Engineer: Which surface of the target does this binder cover?

Analyst: Mostly a set of strands and their neighboring loops, with hydrophobic side chains bordered by positively charged ones. The target is a coenzyme Q-binding protein COQ10 START domain-containing protein from unclassified Verrucomicrobiota, possibly just one domain of it. All structures and binding effects here are computed from models, not measured.

Engineer: The target sequence is: MKTAQHEPARSKKPPKPAPTLIDLNADCQSIVVNAPAAETYSSLLRFEELPRFLTSINKIDNVSTNGFSCTSIIDGEESTSDVLIMMRVPDRRIAWQAVSENFRVGVIVLDPLTDGTTRVTVKVRSIIEPVILAGALRQYLRNFKQLVEAAIACERPSSPM

The starting binder, an 86-residue miniprotein, is: NKEEYKKEKKKFKKELLDKIASLSPEKRKIYLKNELSRIDFFLEDLKKEEEEEDEEELSESDKEIYEFFKKVLEMKKKIVLKALKQ

Folding the sequences together gives this model.
């Protein structure tokens, strides 16, 4: 039976002290999205589109205002975990956590810029290897930017350009 | 809405206590340590945000969201620390 919302009960990790927040790998990356904060924020809330942003995410299930289930493949290993949305500040911030042995938490912050664009910053702590974590964040931000900007370009009224 | 926040806080508390009770002693300890680490991550982020944000830029509803989240995290931390001592 596939585990839809739970990590496997057993772990092959050695019996050692659970990492503290200080011991966790951390990454923080930013990108500028050529869209207003409100439209950028709305795109973040469409969680079912995450597989379009991250190739490691296989599928998203059970989407609600409180979270979703995420099935992902990292380093060839498939896992399913629940993602909880812990905090929402409209157009400014989302805080989330993944409920799994792989321990992931994060905050996405939106800063509107004076030219009408938005700086998106993703802050994450995880037990995931630093190089893999950094690569995943860069992939997410680049793909998210491209998809949001393409969607905005399609919505613009036709005019002499 | 204060009544919605009070109801939501009780829900977070119940969910945490139910989760703790559902786990074997070994899995409970792992869960609690991980939960503490998640709580501390969010508390550290909120502290940095308070130092960096201009309070005049935040709406009253936004301030209430931050305050509510901080209160929930502090409540959960007390429960988690107590459970770890047992």
């Amino acid at each position: 039976m596939k585990t839809a919302q739970h990590e496997p009960a057993r772990s092959k990790k050695p019996p050692k002290p659970a990492p503290t927040l200080i011991d966790l790998n951390a990454d923080c990356q930013s990108i500028v999205v050529n869209a207003p904060a409100a439209e950028t924020y709305s795109s973040l809330l469409r969680f079912e589109e995450l597989p379009r942003f991250l190739t490691s995410i296989n599928k998203i299930d059970n989407v609600s205002t409180n979270g979703f289930s995420c099935t992902s493949i990292i380093d060839g290993e498939e896992s399913t975990s629940d993602v909880l949305i812990m905090m929402r500040v409209p157009d400014r911030r989302i805080a989330w956590q993944a409920v799994s042995e792989n321990f992931r938490v994060g905050v996405i912050v939106l800063d509107p810029l004076t030219d009408g664009t938005t700086r998106v910053t993703v802050k994450v702590r995880s037990i995931i290897e630093p190089v893999i974590l950094a690569g995943a964040l860069r992939q997410y931000l680049r793909n998210f930017k491209q998809l949001v900007e393409a969607a905005i370009a399609c919505e613009r009224p036709s005019s002499p350009m | 809405n204060k009544e919605e926040y009070k109801k939501e806080k009780k829900k977070f508390k119940k969910e945490l206590l139910d989760k703790i009770a559902s786990l074997s002693p070994e899995k409970r300890k792992i869960y609690l340590k991980n939960e503490l680490s998640r709580i501390d991550f969010f508390l550290e982020d909120l502290k940095k945000e308070e130092e960096e944000e201009d309070e005049e830029e935040l709406s009253e509803s936004d301030k209430e969201i931050y305050e509510f989240f901080k209160k929930v995290l502090e409540m959960k931390k007390k429960i988690v620390l107590k459970a770890l001592k047992q």

How do they meet?

Analyst: The binder's helix 2 crosses the target's F103, V105 and V107 and reaches its R93 and K123. Helix 3 covers the target's M86, M87 and V89.

Engineer: The first mutant has D40V and L46W, both in helix 2. The binder's D40 has no consistent partner, while L46 rests on the target's M87. What happens?

Analyst: It is predicted to bind worse than the start. V40 only grazes the target's L21, and W46 finds no lasting contact. Tryptophan may be too bulky to take leucine's place, though either mutation could be responsible. The start remains the current lead.

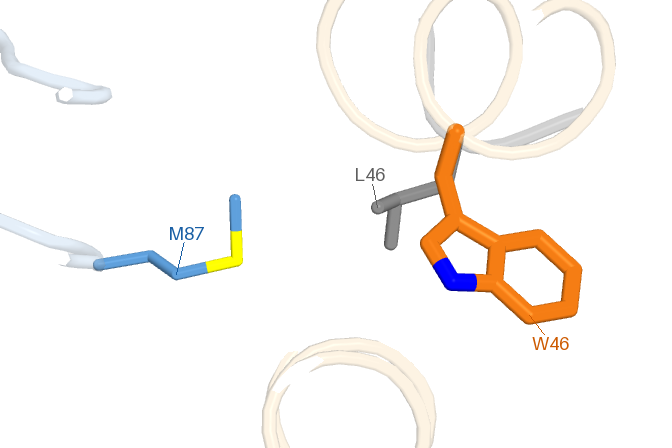
L46W beside the target's M87, with the old side chain gray, the new one orange and target residues blue. These views use one predicted model apiece and draw its polar contacts as dashes; the discussion ignores those that don't recur across predictions.

Engineer: And F41H? The binder's F41 lies across the target's V105, G106, V107, K123 and R125.

Analyst: The modelled interface deteriorates sharply, and the binder cannot be placed reliably. Glycine leaves room on a strand for a flat hydrophobic ring, and the smaller, more polar histidine probably covers that patch poorly.

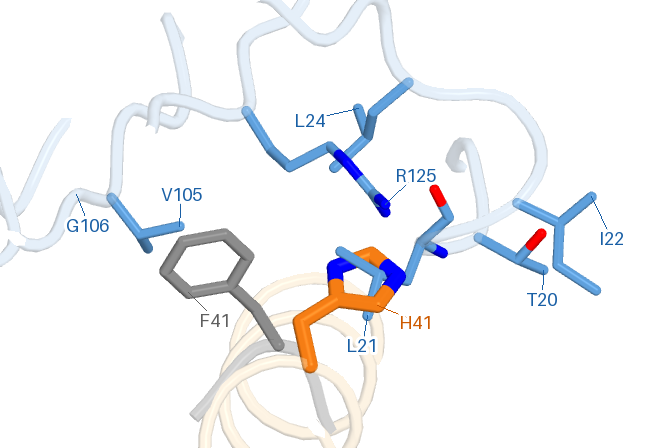
F41H laid onto the earlier pose, near the target's V105, G106 and R125.

Engineer: What about E35D with F42M? In helix 2, E35 brushes the target's Q97, and F42 sits against its M86, A95, V105 and V107.

Analyst: This mutant scores below the current lead. D35 still brushes Q97, while M42 keeps M86 and A95 but lets go of both valines. Helix 3 also loses some contact. A flexible chain may fill this site less well than a ring, but E35D could contribute.

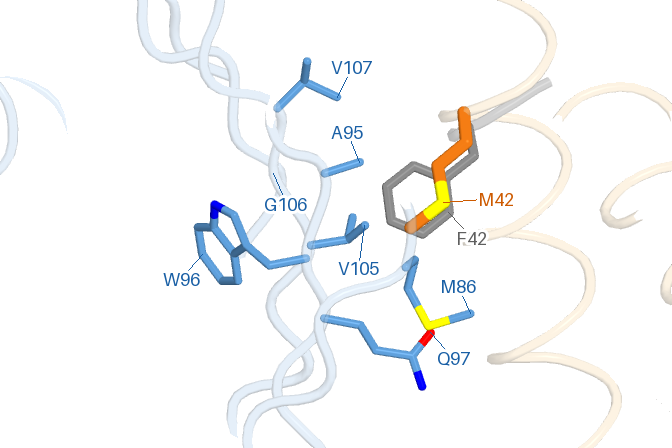
F42M among the target's M86, A95, V105 and V107.

Engineer: Next are E57W and I65L. The binder's E57, in a loop, skims the target's R92, and I65 in helix 3 leans on M87 and V89.

Analyst: The pair is predicted to bind more weakly. W57 has no regular partner, L65 holds only V89, and the binder's L46 slips off M87. Leucine branches farther from the backbone than isoleucine, which may explain the poorer coverage of M87.

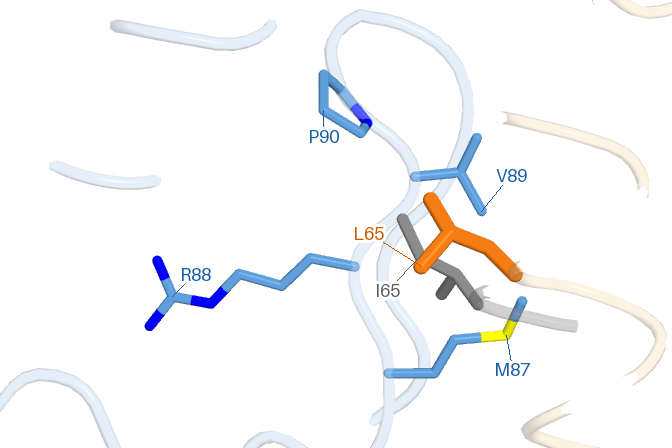
I65L next to the target's M87 and V89.

Engineer: How about R38A with E57D? The binder's R38 stretches from helix 2 over the target's Q97, F103 and V105, and E57 skims R92.

Analyst: The modelled interface improves, so this becomes the current lead. A38 retains F103, D57 still skims R92, and the binder's E35 gains a hydrogen bond to Q97. Removing a long, charged side chain may relieve crowding, although the two mutations are not separated.

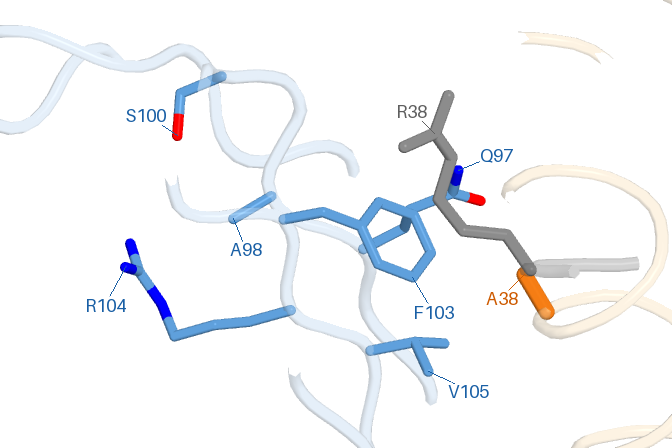
R38A facing the target's Q97, F103 and V105.

Engineer: Then Y66F, in helix 3. The binder's Y66 touches the target's M87, V89 and R93, and hydrogen-bonds to R93.

Analyst: Predicted binding is about the same, and the current lead stays. F66 keeps the packing without the hydrogen bond, suggesting that the hydroxyl adds little.

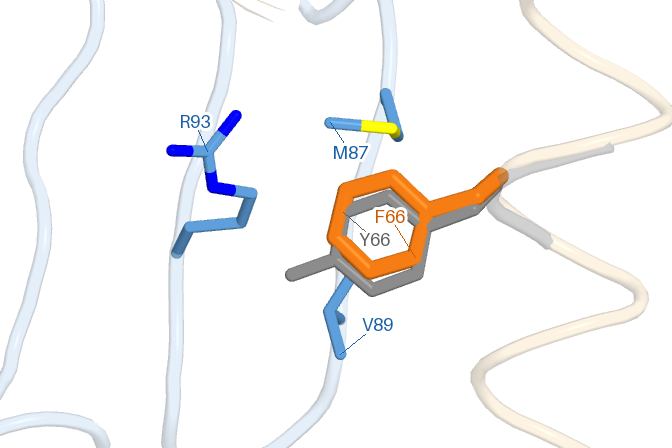
Y66F with the target's M87, V89 and R93.

Engineer: Also in helix 3, what do I65E and F69M do? I65 covers the target's M87 and V89, and F69 its M86, M87 and A95.

Analyst: Together they score far below the current lead. E65 makes only faint contact with M87, as does M69 with M86, and the binder's F42 loses V107. Adding a charge and removing a ring probably undoes the hydrophobic fit, in shares I cannot assign.

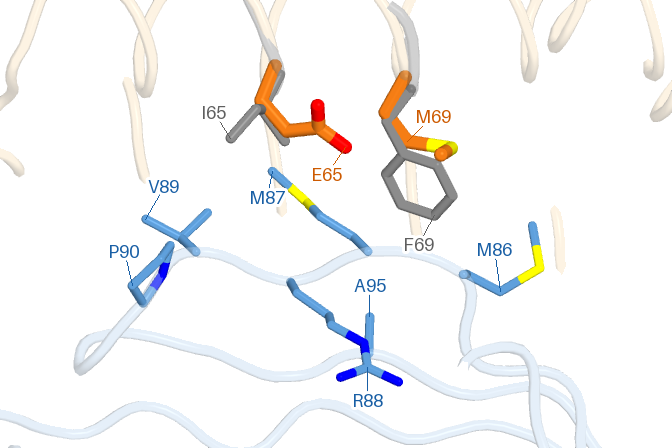
F69M and I65E near the target's M86, M87, V89 and A95.

Engineer: What about F42H, replacing the binder's ring against the target's M86, A95, V105 and V107?

Analyst: It is predicted to bind more tightly and joins R38A and E57D in the current lead. H42 keeps A95 and V105 and hydrogen-bonds to Q97. The binder's Y31 now meets the target's V99, and N34 bonds to that valine's backbone. Histidine seems to suit a partly polar site by offering a compact ring that can also hydrogen-bond.

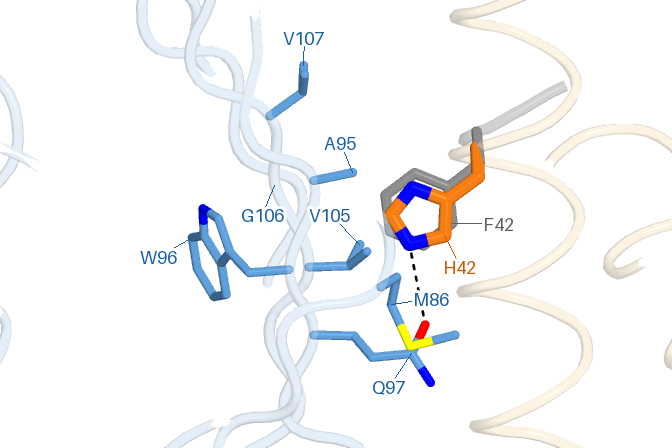
F42H beside the target's A95, Q97 and V105.

Engineer: Now H42Y with Y66E. The binder's H42 has those A95, V105 and Q97 contacts, and Y66 lies on the target's M87, V89 and R93.

Analyst: Predicted binding is much worse. Y42 touches M86, A95 and V107 and bonds to the backbone of W96, but loses Q97. E66 forms a salt bridge with R93 while abandoning M87 and V89. The binder's Y31 and N34 contacts with V99 go too. The new polar links apparently cannot make up for the losses, though neither mutation is isolated.

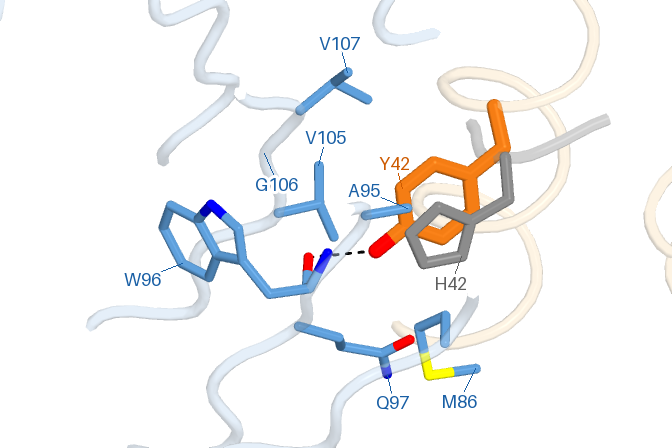
H42Y near the target's M86, A95, W96 and V107.

Engineer: And F69L alone? The binder's F69 sits against the target's M86, M87 and A95.

Analyst: That scores far below the current lead, and the binder shifts position. L69 lands on M87, V89 and R93, while the binder's F41 loses V107 and K123. Leucine is hydrophobic too, so the size and shape of the ring probably matter for keeping both helices in place.

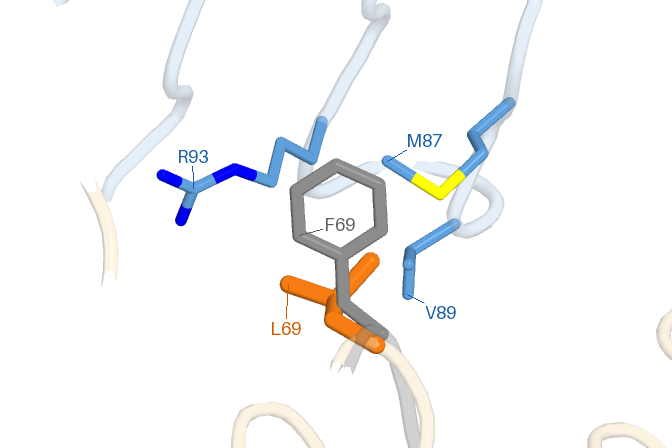
F69L with the target's M87, V89 and R93, the old binder laid onto the new pose.

Engineer: What about F12Y with I65L? The binder's F12, in helix 1, grazes the target's M86, and I65 rests on M87 and V89.

Analyst: The modelled interface deteriorates. Y12 still only grazes M86, and L65 again keeps V89 but loses M87. Seeing the same loss with different companion mutations points toward isoleucine's shape, without proving it.

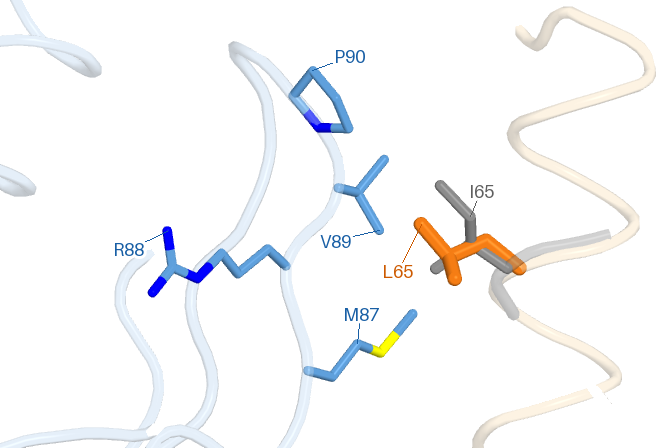
I65L alongside the target's M87 and V89.

Engineer: Next come K33E and S37H in helix 2. K33 touches the target's L21, and S37 its F103.

Analyst: This mutant is predicted to bind better, and both mutations enter the current lead. E33 has no persistent contact, but H37 keeps F103 and reaches the target's loop at T20, I22 and L24. The binder's F12 also settles onto M86. The larger ring plausibly fills space that serine leaves open, although K33E may play a part.

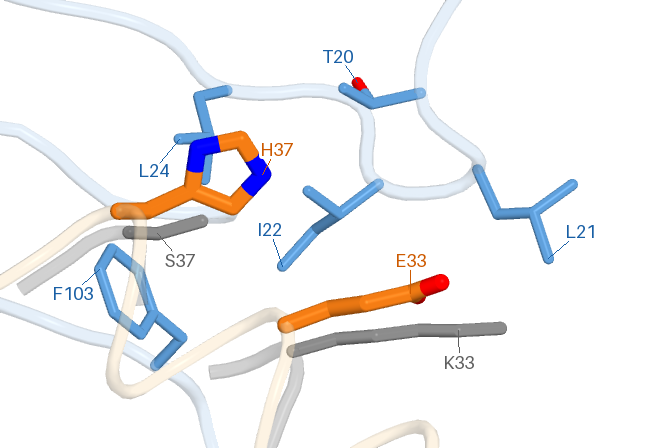
S37H and K33E by the target's T20, L21, I22, L24 and F103.

Engineer: How do A38G and E49S fare? In helix 2, A38 now contacts the target's Q97, F103 and V105, and E49 forms a salt bridge with R93.

Analyst: They are predicted to bind more weakly. G38 and S49 hardly reach those partners, and the binder's Y31 and N34 lose contacts with V99, though its E53 picks up R93. Glycine removes the methyl group and tends to loosen helices, so position 38 may need to be small but not empty. The serine could also cost something.

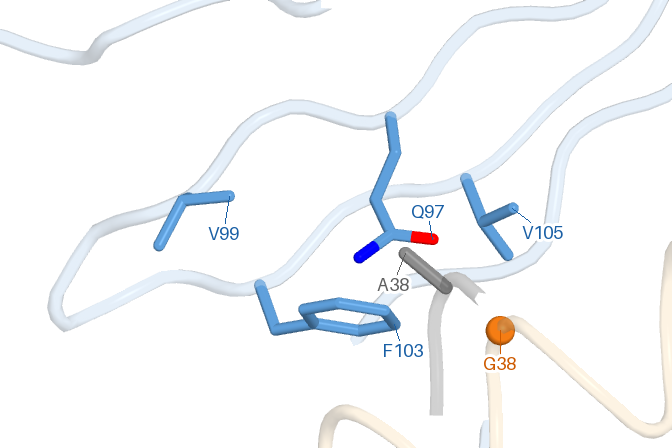
A38G opposite the target's Q97, F103 and V105.

Engineer: And N34Q? The binder's N34, in helix 2, touches the target's V99 and F103 and bonds to the backbone of V99.

Analyst: It scores level with the current lead and is not kept. Q34 retains both neighbors and moves its hydrogen bond to the backbone of S100. The longer amide seems to exchange one bond for a comparable one.

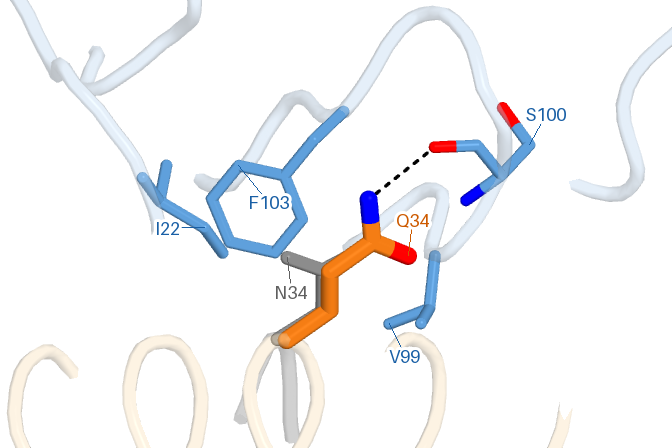
N34Q near the target's V99, S100 and F103.

Engineer: What if N34Q comes with Y66L? N34 has those same contacts, and Y66 covers the target's M87 and V89 while bonding to R93.

Analyst: The modelled interface is no better or worse overall. Q34 again bonds to S100 and also touches the target's P19. L66 gives up R93 but holds M87 and V89. Since phenylalanine is tolerated too, and glutamate appears in a much poorer mutant, hydrophobic coverage looks like this position's main job.

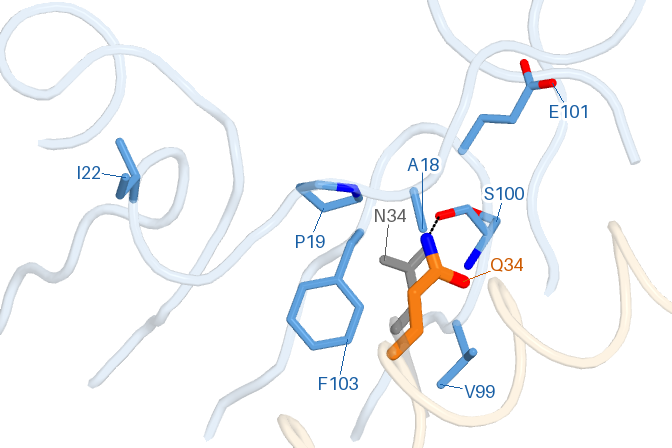
N34Q among the target's P19, V99, S100 and F103.

Engineer: What does E49Q do to the binder, given E49's salt bridge with the target's R93?

Analyst: Predicted binding is essentially unchanged. Q49 still lies against R93, and the binder's E53 forms salt bridges with R92 and R93. That neighboring acid may compensate for the lost charge.

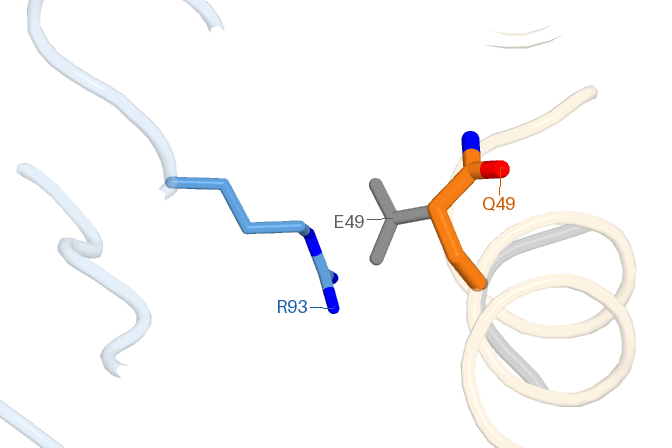
E49Q beside the target's R93.

Engineer: And N34Q with K48E? N34 contacts the target's V99 and F103, while K48, in helix 2, sits near the similarly positive K123.

Analyst: This scores about even with the current lead, so neither is carried forward. Q34 bonds to S100 and adds the target's L21, and E48 forms a salt bridge with K123. Turning repulsion into attraction brings no clear gain, perhaps because water screens these charges.

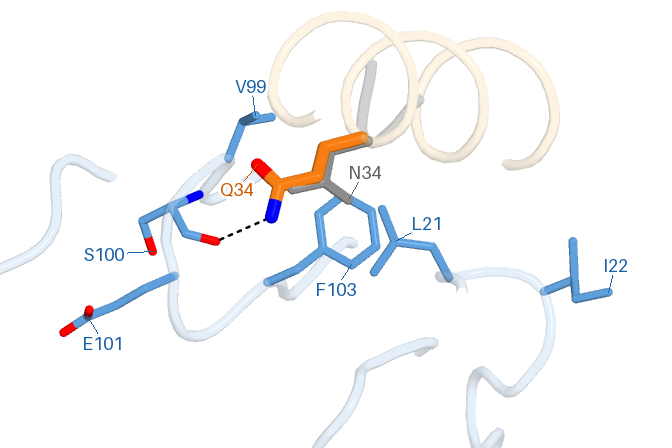
N34Q with the target's L21, V99, S100 and F103.

Engineer: Which design is best overall?

Analyst: The one with K33E, S37H, R38A, F42H and E57D. It is predicted to bind far better than the start, and its interface is modelled with confidence. Its sequence is: NKEEYKKEKKKFKKELLDKIASLSPEKRKIYLENELHAIDFHLEDLKKEEEEEDEEDLSESDKEIYEFFKKVLEMKKKIVLKALKQ

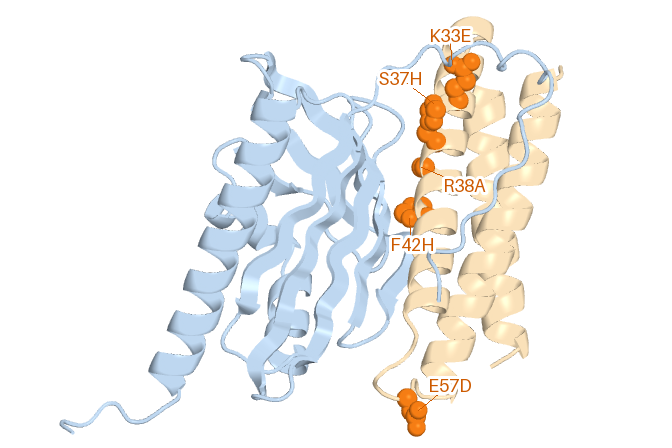
The final complex, with the target pale blue, the binder pale orange and side chains that differ from the start as orange spheres.

Engineer: So what does this target want from a binder?

Analyst: The predictions favor phenylalanine at binder position 41, over the target's V105, G106 and V107, and at 69, against M86, M87 and A95. Isoleucine at 65 and a sizeable hydrophobic residue at 66 cover M87 and V89. Histidine at 42 combines packing with a hydrogen bond to Q97. With less certainty, because they arrive in pairs, the predictions favor alanine at 38 and histidine at 37, reaching toward the target's I22 and L24. Either amide works at 34.

Acidic binder residues such as D45 complement the target's R93 and K123, but the charge changes E49Q and K48E make little predicted difference. The predictions argue against histidine at 41 and leucine at 69 and, more tentatively, against glycine at 38, tryptophan at 46, leucine at 65, or glutamate on the hydrophobic face of helix 3.